# Antibody mutations at a mixed-charge surface of the head-to-tail stopper

This site on the head-to-tail stopper mixes acidic and basic side chains with exposed aromatic and aliphatic ones. An antibody Fv must cover the nonpolar patches without stranding a charge or burying an unpaired polar group. All structures and binding effects here are computed, and however plausible, none has been measured.

Target: MNSSMKAKIAAITAAAEAKGIVAGGRVRLTGTERTGTVKRVEYNDIRVIWDEGSRQHPSITATWTGLHRLEPVT

Starting Fv: VH: EVQLVESGAEVKKPGSSVKVSCMASGGSISNYFFSWVRQAPGQGLEWMGGIILSLGIINYAQKFQGRVTITADASTSTVYMELSSLRSEDTAVYYCARGLEIIDGLYYRDNNDVWGQGTTVTVSS VL: QSALTQPASLSGSPGQSITISCSGSSSDDDDIDDVSWYQQHPGKAPKLIIYDVSRRPSGVSDRLSGSKSGTTASLTISGLQAEDEADYYCSSYVYGHILVFGGGTKLTVL

Folding the sequences together gives this model.
Amino acid sequence: MNSSMKAKIAAITAAAEAKGIVAGGRVRLTGTERTGTVKRVEYNDIRVIWDEGSRQHPSITATWTGLHRLEPVT
Amino acid sequence: EVQLVESGAEVKKPGSSVKVSCMASGGSISNYFFSWVRQAPGQGLEWMGGIILSLGIINYAQKFQGRVTITADASTSTVYMELSSLRSEDTAVYYCARGLEIIDGLYYRDNNDVWGQGTTVTVSS
Amino acid sequence: QSALTQPASLSGSPGQSITISCSGSSSDDDDIDDVSWYQQHPGKAPKLIIYDVSRRPSGVSDRLSGSKSGTTASLTISGLQAEDEADYYCSSYVYGHILVFGGGTKLTVL
């Protein structure tokens, strides 16, 4: 992993931590009732394993999304 | 029913650049992850990078960082890949591929179910 | 070498089952929740045959199945037929890499 990728991962990890979002933590898709567990922070975005799939893809529970779409579940 | 139509074959000299186009016929490009994947003769598939236009996301594989540029034009439903400082080992077939539709900003990096026909780029000295 | 390891070649006889492995590194990547498989016949673009570890796109034979255990994914082809002779690639995200293809497996059907 090169230094540019390390810097990007570190930046998004720090931003997520400032928001209370860490690997293994619980999150909600902002503005919805969809909840899931953060799998990892990697290169620009957050991997989330959702409790349920979407309407369009009901069987697929793992996605990537931007930090701005997530909020912690306390 | 969407088809990805790539630009024609290219013969290039070392040190030059190539820009390959990928037009999505019968569909849009904005809400999909588009990837560029190459395959040198007799070799395996190699992911180069990808773009999600609607989310402003552009990702490059480490190996190609600094040499590859991926862009998109929603008005022509076309994704582009430009590779600079060409060498003989860049001789390959270059594929574009499209993944699943993005819903609510939730996306997948894989699941490439639609592929272009491939563009052969030959870099000869 | 790729961060996803596949055997370079495998062979089988018509009617047999074969399994192609795809192993991730044992480093800091323990994500095994998203693996795709592609089939490529000579001179053709790759074709998606398995996604999300075990799901088949429409039009893909149920003779092809996918699974995972630990950092290893597997593609199993049962009832092997001549048209299964092709190159097979796994793909996944690997920590520090956005998307990686395995090195590929050439399957020969005798």
């Amino acid at each position: 992993m090169n230094s540019s990728m390390k810097a990007k991962i570190a930046a998004i990890t720090a931003a997520a931590e400032a928001k209370g979002i860490v690997a293994g933590g619980r999150v909600r898709l902002t503005g919805t009732e969809r909840t899931g567990t953060v799998k990892r922070v990697e290169y620009n975005d957050i991997r989330v394993i959702w409790d349920e799939g979407s309407r369009q893809h009901p069987s697929i529970t793992a996605t990537w999304t931007g930090l701005h779409r997530l909020e912690p579940v306390t | 029913e969407v088809q990805l139509v790539e630009s024609g074959a290219e013969v290039k000299k070392p040190g030059s650049s190539v820009k390959v186009s990928c037009m999505a016929s019968g569909g849009s490009i904005s809400n999909y992850f588009f990837s560029w994947v190459r395959q040198a003769p007799g070799q395996g598939l190699e992911w180069m990078g990808g773009i999600i236009l609607s989310l402003g996301i552009i990702n490059y594989a480490q190996k190609f960082q600094g040499r590859v540029t991926i862009t998109a034009d929603a008005s022509t439903s076309t994704v582009y890949m430009e590779l600079s400082s060409l060498r003989s080992e860049d001789t390959a077939v270059y594929y574009c591929a499209r993944g699943l539709e993005i819903i609510d900003g939730l996306y997948y990096r894989d699941n490439n179910d639609v592929w272009g026909q491939g563009t052969t780029v030959t870099v000869s000295s | 070498q790729s961060a996803l390891t596949q055997p370079a070649s495998l062979s089988g006889s018509p009617g047999q089952s074969i399994t192609i492995s795809c192993s991730g590194s044992s480093s800091d990547d323990d994500d095994i929740d998203d693996v795709s498989w592609y089939q490529q016949h000579p001179g053709k673009a790759p074709k998606l045959i398995i996604y999300d570890v075990s799901r088949r796109p429409s039009g893909v034979s149920d003779r092809l199945s996918g699974s995972k255990s630990g950092t290893t994914a597997s593609l199993t082809i049962s009832g092997l037929q001549a048209e299964d002779e092709a190159d097979y690639y796994c793909s996944s995200y690997v920590y520090g890499h956005i998307l990686v293809f395995g090195g590929g497996t050439k399957l020969t059907v005798l």

Numbering is sequential along each chain. Initially, heavy CDR-H3 lies across target T63, W64 and T65, while light CDR-L1 and CDR-L3 face target R40, E42 and R47. Each variant is compared with the reference, the best design so far.

## Heavy Y108R

Heavy Y108 rests against target H57, I60 and T63. With arginine, the modelled interaction gets stronger, and the variant becomes the reference. Of those contacts, R108 keeps only I60, but neighbouring heavy R109 gains a salt bridge to target D45, so the benefit may be indirect.

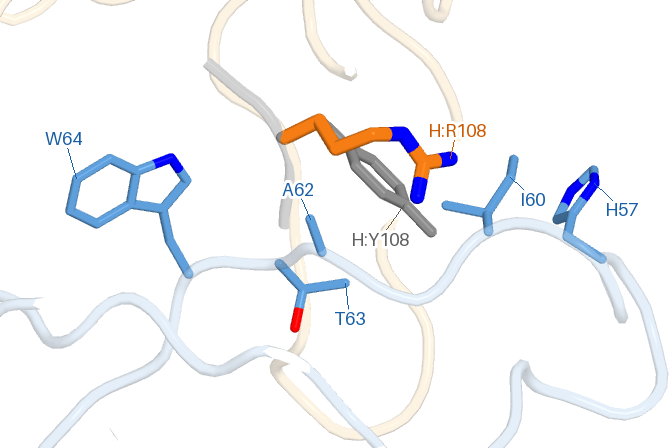
Heavy Y108R near target H57, I60, A62, T63 and W64, with the old side chain gray, the new one orange and target residues blue. Only one of the repeated predictions is pictured each time, with dashes for its possible hydrogen bonds; the text counts only contacts that most of the models share.

## Light D33E

Light D33, initially paired with target R47, has no steady contact in the current reference. Glutamate strengthens the modelled interaction and is carried forward. E33 forms salt bridges with target K39, R40 and R47, probably because the extra methylene brings its carboxylate within reach of this basic cluster.

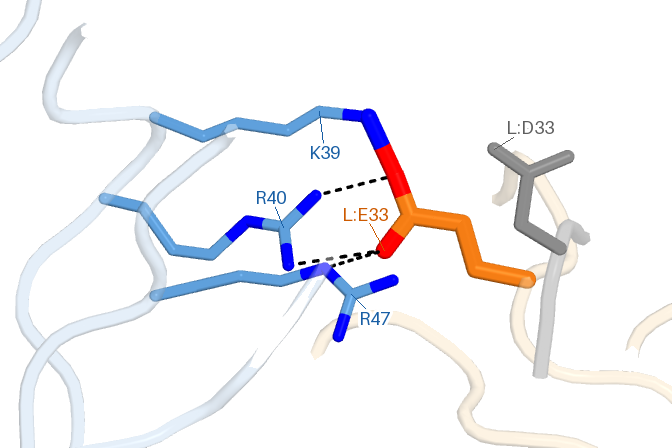
Light D33E near target K39, R40 and R47, with the old binder laid onto the new pose.

## Heavy G105S/L106Y and light Y93G

The heavy G105 backbone hydrogen-bonds to target T65, and heavy L106 nestles among target L29, W50, T63 and T65. Light Y93 lies against target R40, E42 and W64, hydrogen-bonding to the charged pair. The modelled interaction gets much weaker, and the variant is dropped. No reliable pose emerges; crowding in CDR-H3 or loss of the light-chain ring could be responsible.

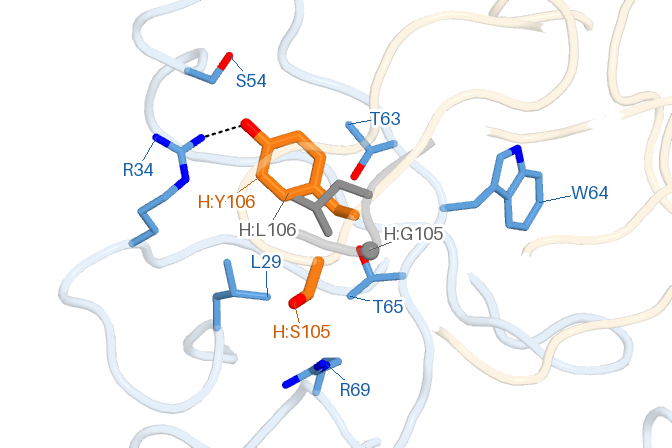
Heavy G105S/L106Y with target L29, R34, S54, T63, W64, T65 and R69.

## Heavy D104G/R108P and light Y93H

Heavy D104 touches target L29 and makes a backbone hydrogen bond to target R69. Heavy R108 contacts target I60 and bonds to the target A62 backbone, while light Y93 covers target R40, E42 and W64. A much weaker modelled interaction leaves the reference unchanged. The binder cannot be placed confidently. Glycine and proline may distort CDR-H3, though no mutation is isolated.

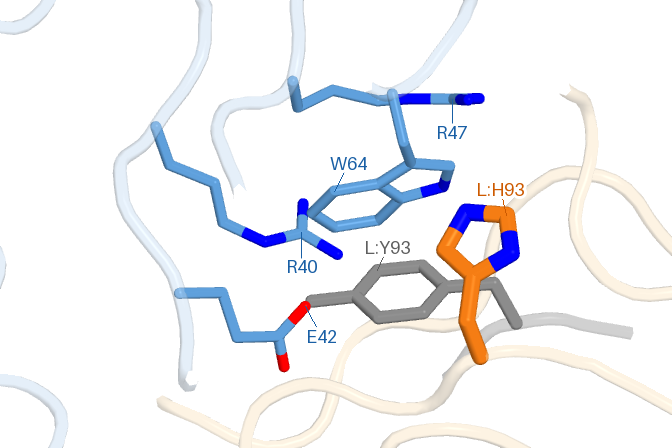
Light Y93H with target R40, E42, R47 and W64.

## Light R55N

Light R55 hydrogen-bonds to target S59. The modelled interaction is essentially unchanged, so the reference stands. The shorter asparagine only grazes S59, suggesting that this bond contributes little.

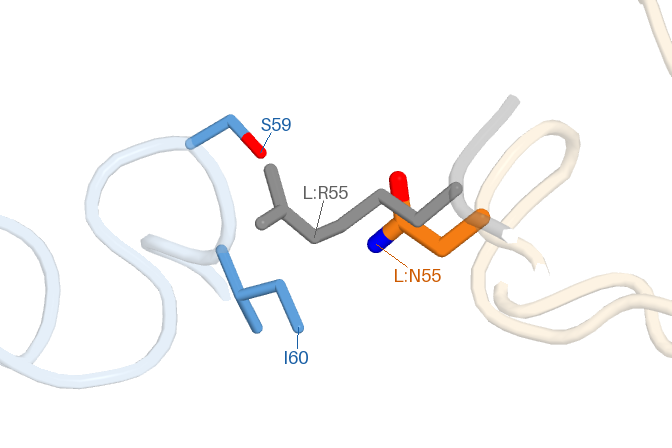
Light R55N beside target S59 and I60.

## Heavy Y107A/R109M and light G96Y

Heavy Y107 lies against target D45, W64 and T65, hydrogen-bonding to D45 and pairing backbones with W64. Heavy R109 bridges to target D45 and touches W64; the light G96 backbone bonds to target Y43. Together, the mutations make the modelled interaction much weaker and are discarded. No dependable pose remains. Removing both heavy-chain partners of D45 is a plausible cause, as is added bulk at light 96.

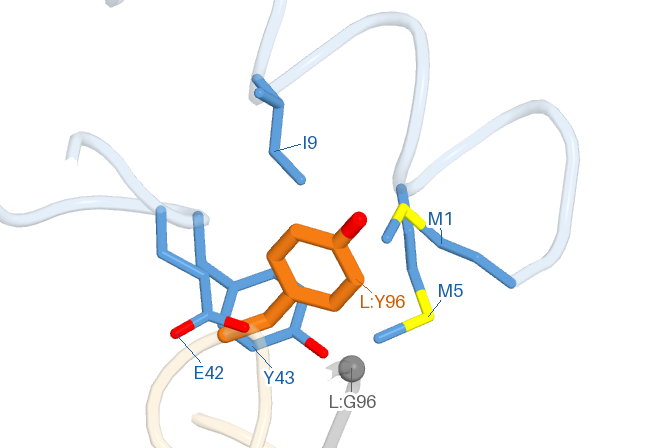
Light G96Y near target M1, M5, I9, E42 and Y43, with the variant laid onto the earlier design's pose.

## Light R55N/Y93D/Y95R

Light R55 bonds to target S59, light Y93 engages target R40, E42 and W64, and light Y95 leans on target R40. The modelled interaction gets much stronger, making this the new reference.

N55 bonds to S59, D93 hydrogen-bonds to W64, and R95 lies along R40 and E42 despite sharing R40's charge. Heavy R109 loses its bridge to target D45. Because R55N alone is neutral, the gain probably comes from CDR-L3, whose new charges may suit this mixed-charge strand.

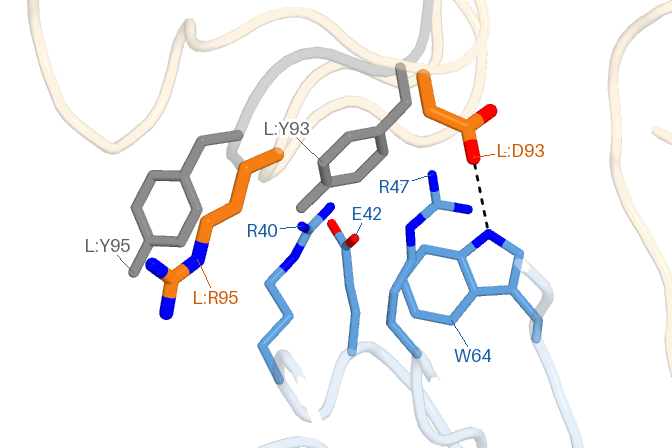
Light Y93D/Y95R with target R40, E42, R47 and W64.

## Heavy I57L

Heavy I57 only brushes target D45. Swapping it for leucine leaves the modelled interaction about the same, and isoleucine stays. L57 is equally marginal, as expected for a similar nonpolar side chain at the rim.

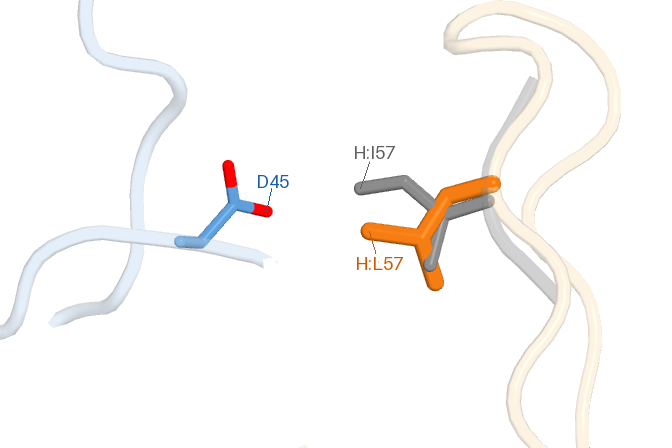
Heavy I57L near target D45.

## Light D31F

Light D31 makes no lasting target contact. The modelled interaction holds level with phenylalanine, which is not adopted. The ring finds no steady partner either, and light D52 loses contact with target I60 without evident cost.

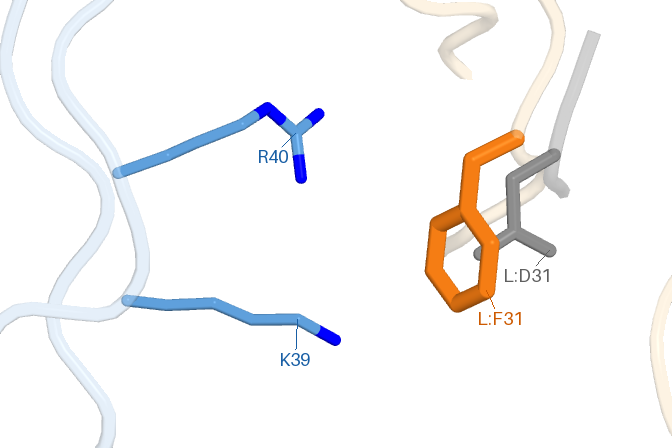
Light D31F near target K39 and R40.

## Heavy Y107F/R108Y and light R95K

Heavy Y107 engages target D45 and W64, heavy R108 meets target I60, A62 and T63, and light R95 lies along target R40 and E42. This combination greatly weakens the modelled interaction and is set aside.

The pose shifts. F107 loses the D45 bond and backbone pairing, only skimming target T63 and W64. Y108 retains I60 and T63, and K95 bridges to E42. The missing tyrosine hydroxyl is a plausible cause, but all three mutations could contribute.

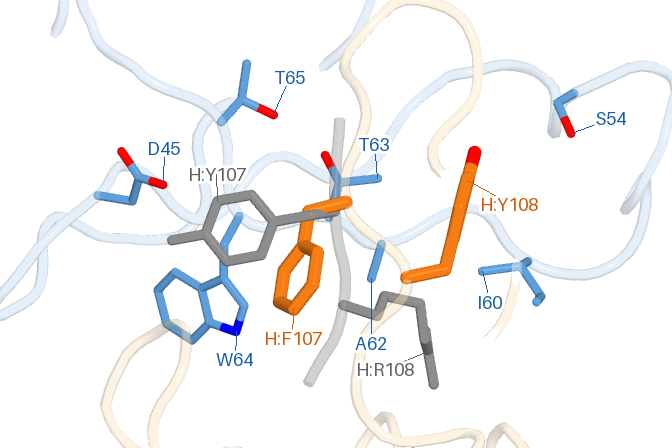
Heavy Y107F/R108Y with target D45, S54, I60, A62, T63, W64 and T65.

## Light D52Q/H97F/I98F

Light D52 touches target I60. Light H97 grazes target Y43, which light I98 contacts directly and through a backbone hydrogen bond. The modelled interaction shows no clear change, and the reference is retained.

Q52 adds hydrogen bonds to target T61 and A62, F97 makes a backbone bond to Y43, and F98 meets target M5 and Y43. Losses, including the bridge from light E33 to target R40, may offset these gains.

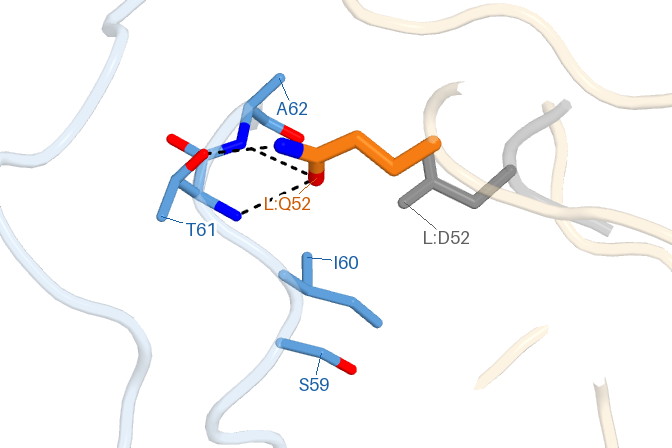
Light D52Q with target S59, I60, T61 and A62.

## Heavy E101K

Heavy E101 has only glancing contact with target Q56. Reversing its charge makes little difference to the modelled interaction, so glutamate remains. K101 is just as peripheral, which probably explains the tolerance.

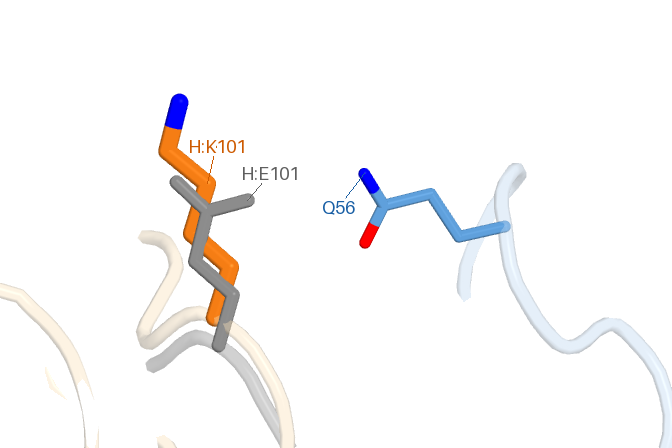
Heavy E101K near target Q56.

## Light R95Y

Light R95 runs alongside target R40 and E42. When tyrosine returns, the modelled interaction gets weaker, so arginine is kept. Y95 retains both contacts and adds target M1 and I9, so lost contact does not explain the result. A positive charge near target E42 or light D93 may matter more. This reversal supports a role for arginine in the earlier CDR-L3 gain.

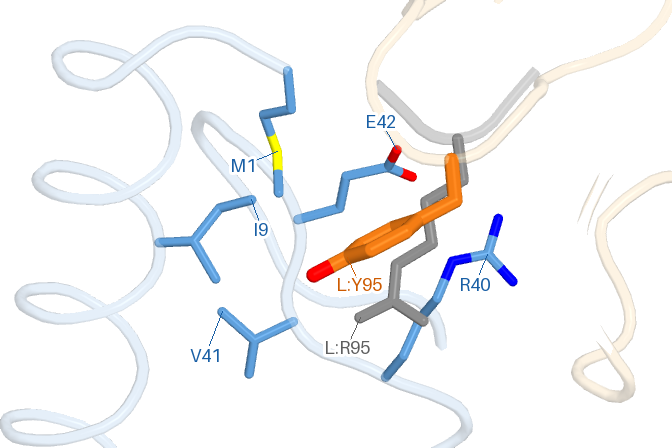
Light R95Y with target M1, I9, R40, V41 and E42.

## Heavy Y107W

Heavy Y107 hydrogen-bonds to target D45 and lies against target W64, pairing with its backbone. Tryptophan gives a weaker modelled interaction and is not kept. W107 preserves the backbone pairing and touches target D45, W64 and T65, but loses the D45 hydrogen bond. As in the phenylalanine and alanine variants, the hydroxyl is absent, suggesting that aromatic bulk cannot replace it.

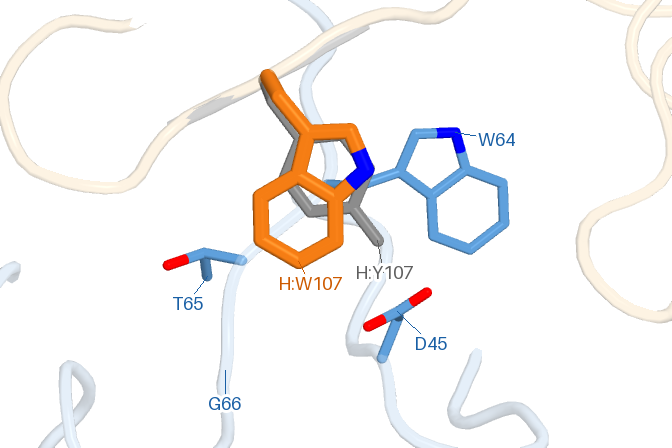
Heavy Y107W with target D45, W64, T65 and G66.

## Light D34N

Light D34 forms a salt bridge with target R47. The modelled interaction weakens with asparagine, and aspartate stays. N34 still hydrogen-bonds to R47, and light D93 picks up a bridge to it, but neither apparently makes up for the charge removed.

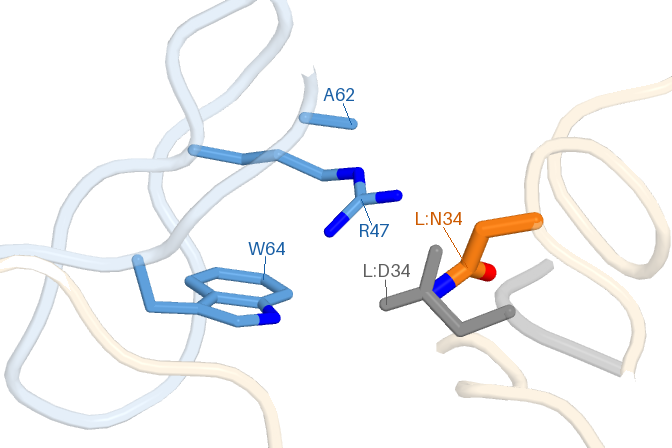
Light D34N with target R47, A62 and W64.

## Best design and the target's preferences

The best design carries heavy Y108R and light D33E/R55N/Y93D/Y95R. Its modelled interaction is much stronger than the starting design's, and its pose is predicted with confidence.

Final Fv: VH: EVQLVESGAEVKKPGSSVKVSCMASGGSISNYFFSWVRQAPGQGLEWMGGIILSLGIINYAQKFQGRVTITADASTSTVYMELSSLRSEDTAVYYCARGLEIIDGLYRRDNNDVWGQGTTVTVSS VL: QSALTQPASLSGSPGQSITISCSGSSSDDDDIEDVSWYQQHPGKAPKLIIYDVSNRPSGVSDRLSGSKSGTTASLTISGLQAEDEADYYCSSDVRGHILVFGGGTKLTVL

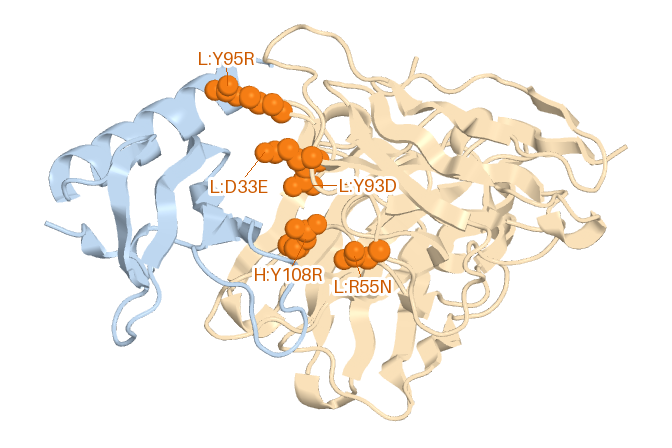
The final complex, with the target pale blue, the binder pale orange and side chains that differ from the start as orange spheres.

The predictions favor a CDR-H3 with tyrosine at heavy 107, bonding to target D45 and pairing backbones with target W64, and arginine over tyrosine at heavy 108. Heavy G105 bonds to target T65, and heavy L106 covers the patch around target L29 and W50, although neither is tested alone.

On the light chain, they favor carboxylates facing target K39, R40 and R47: glutamate at 33 for reach and aspartate at 34 for charge. Arginine is preferred to tyrosine at light 95, beside target E42. It accompanies aspartate at light 93, whose separate contribution is unresolved.

The predictions argue against replacing heavy Y107, neutralizing light D34, or making combined changes to the centre of CDR-H3. The substitutions tried at heavy 57 and 101 and light 31 and 55 change little, and added contacts alone do not ensure stronger predicted binding.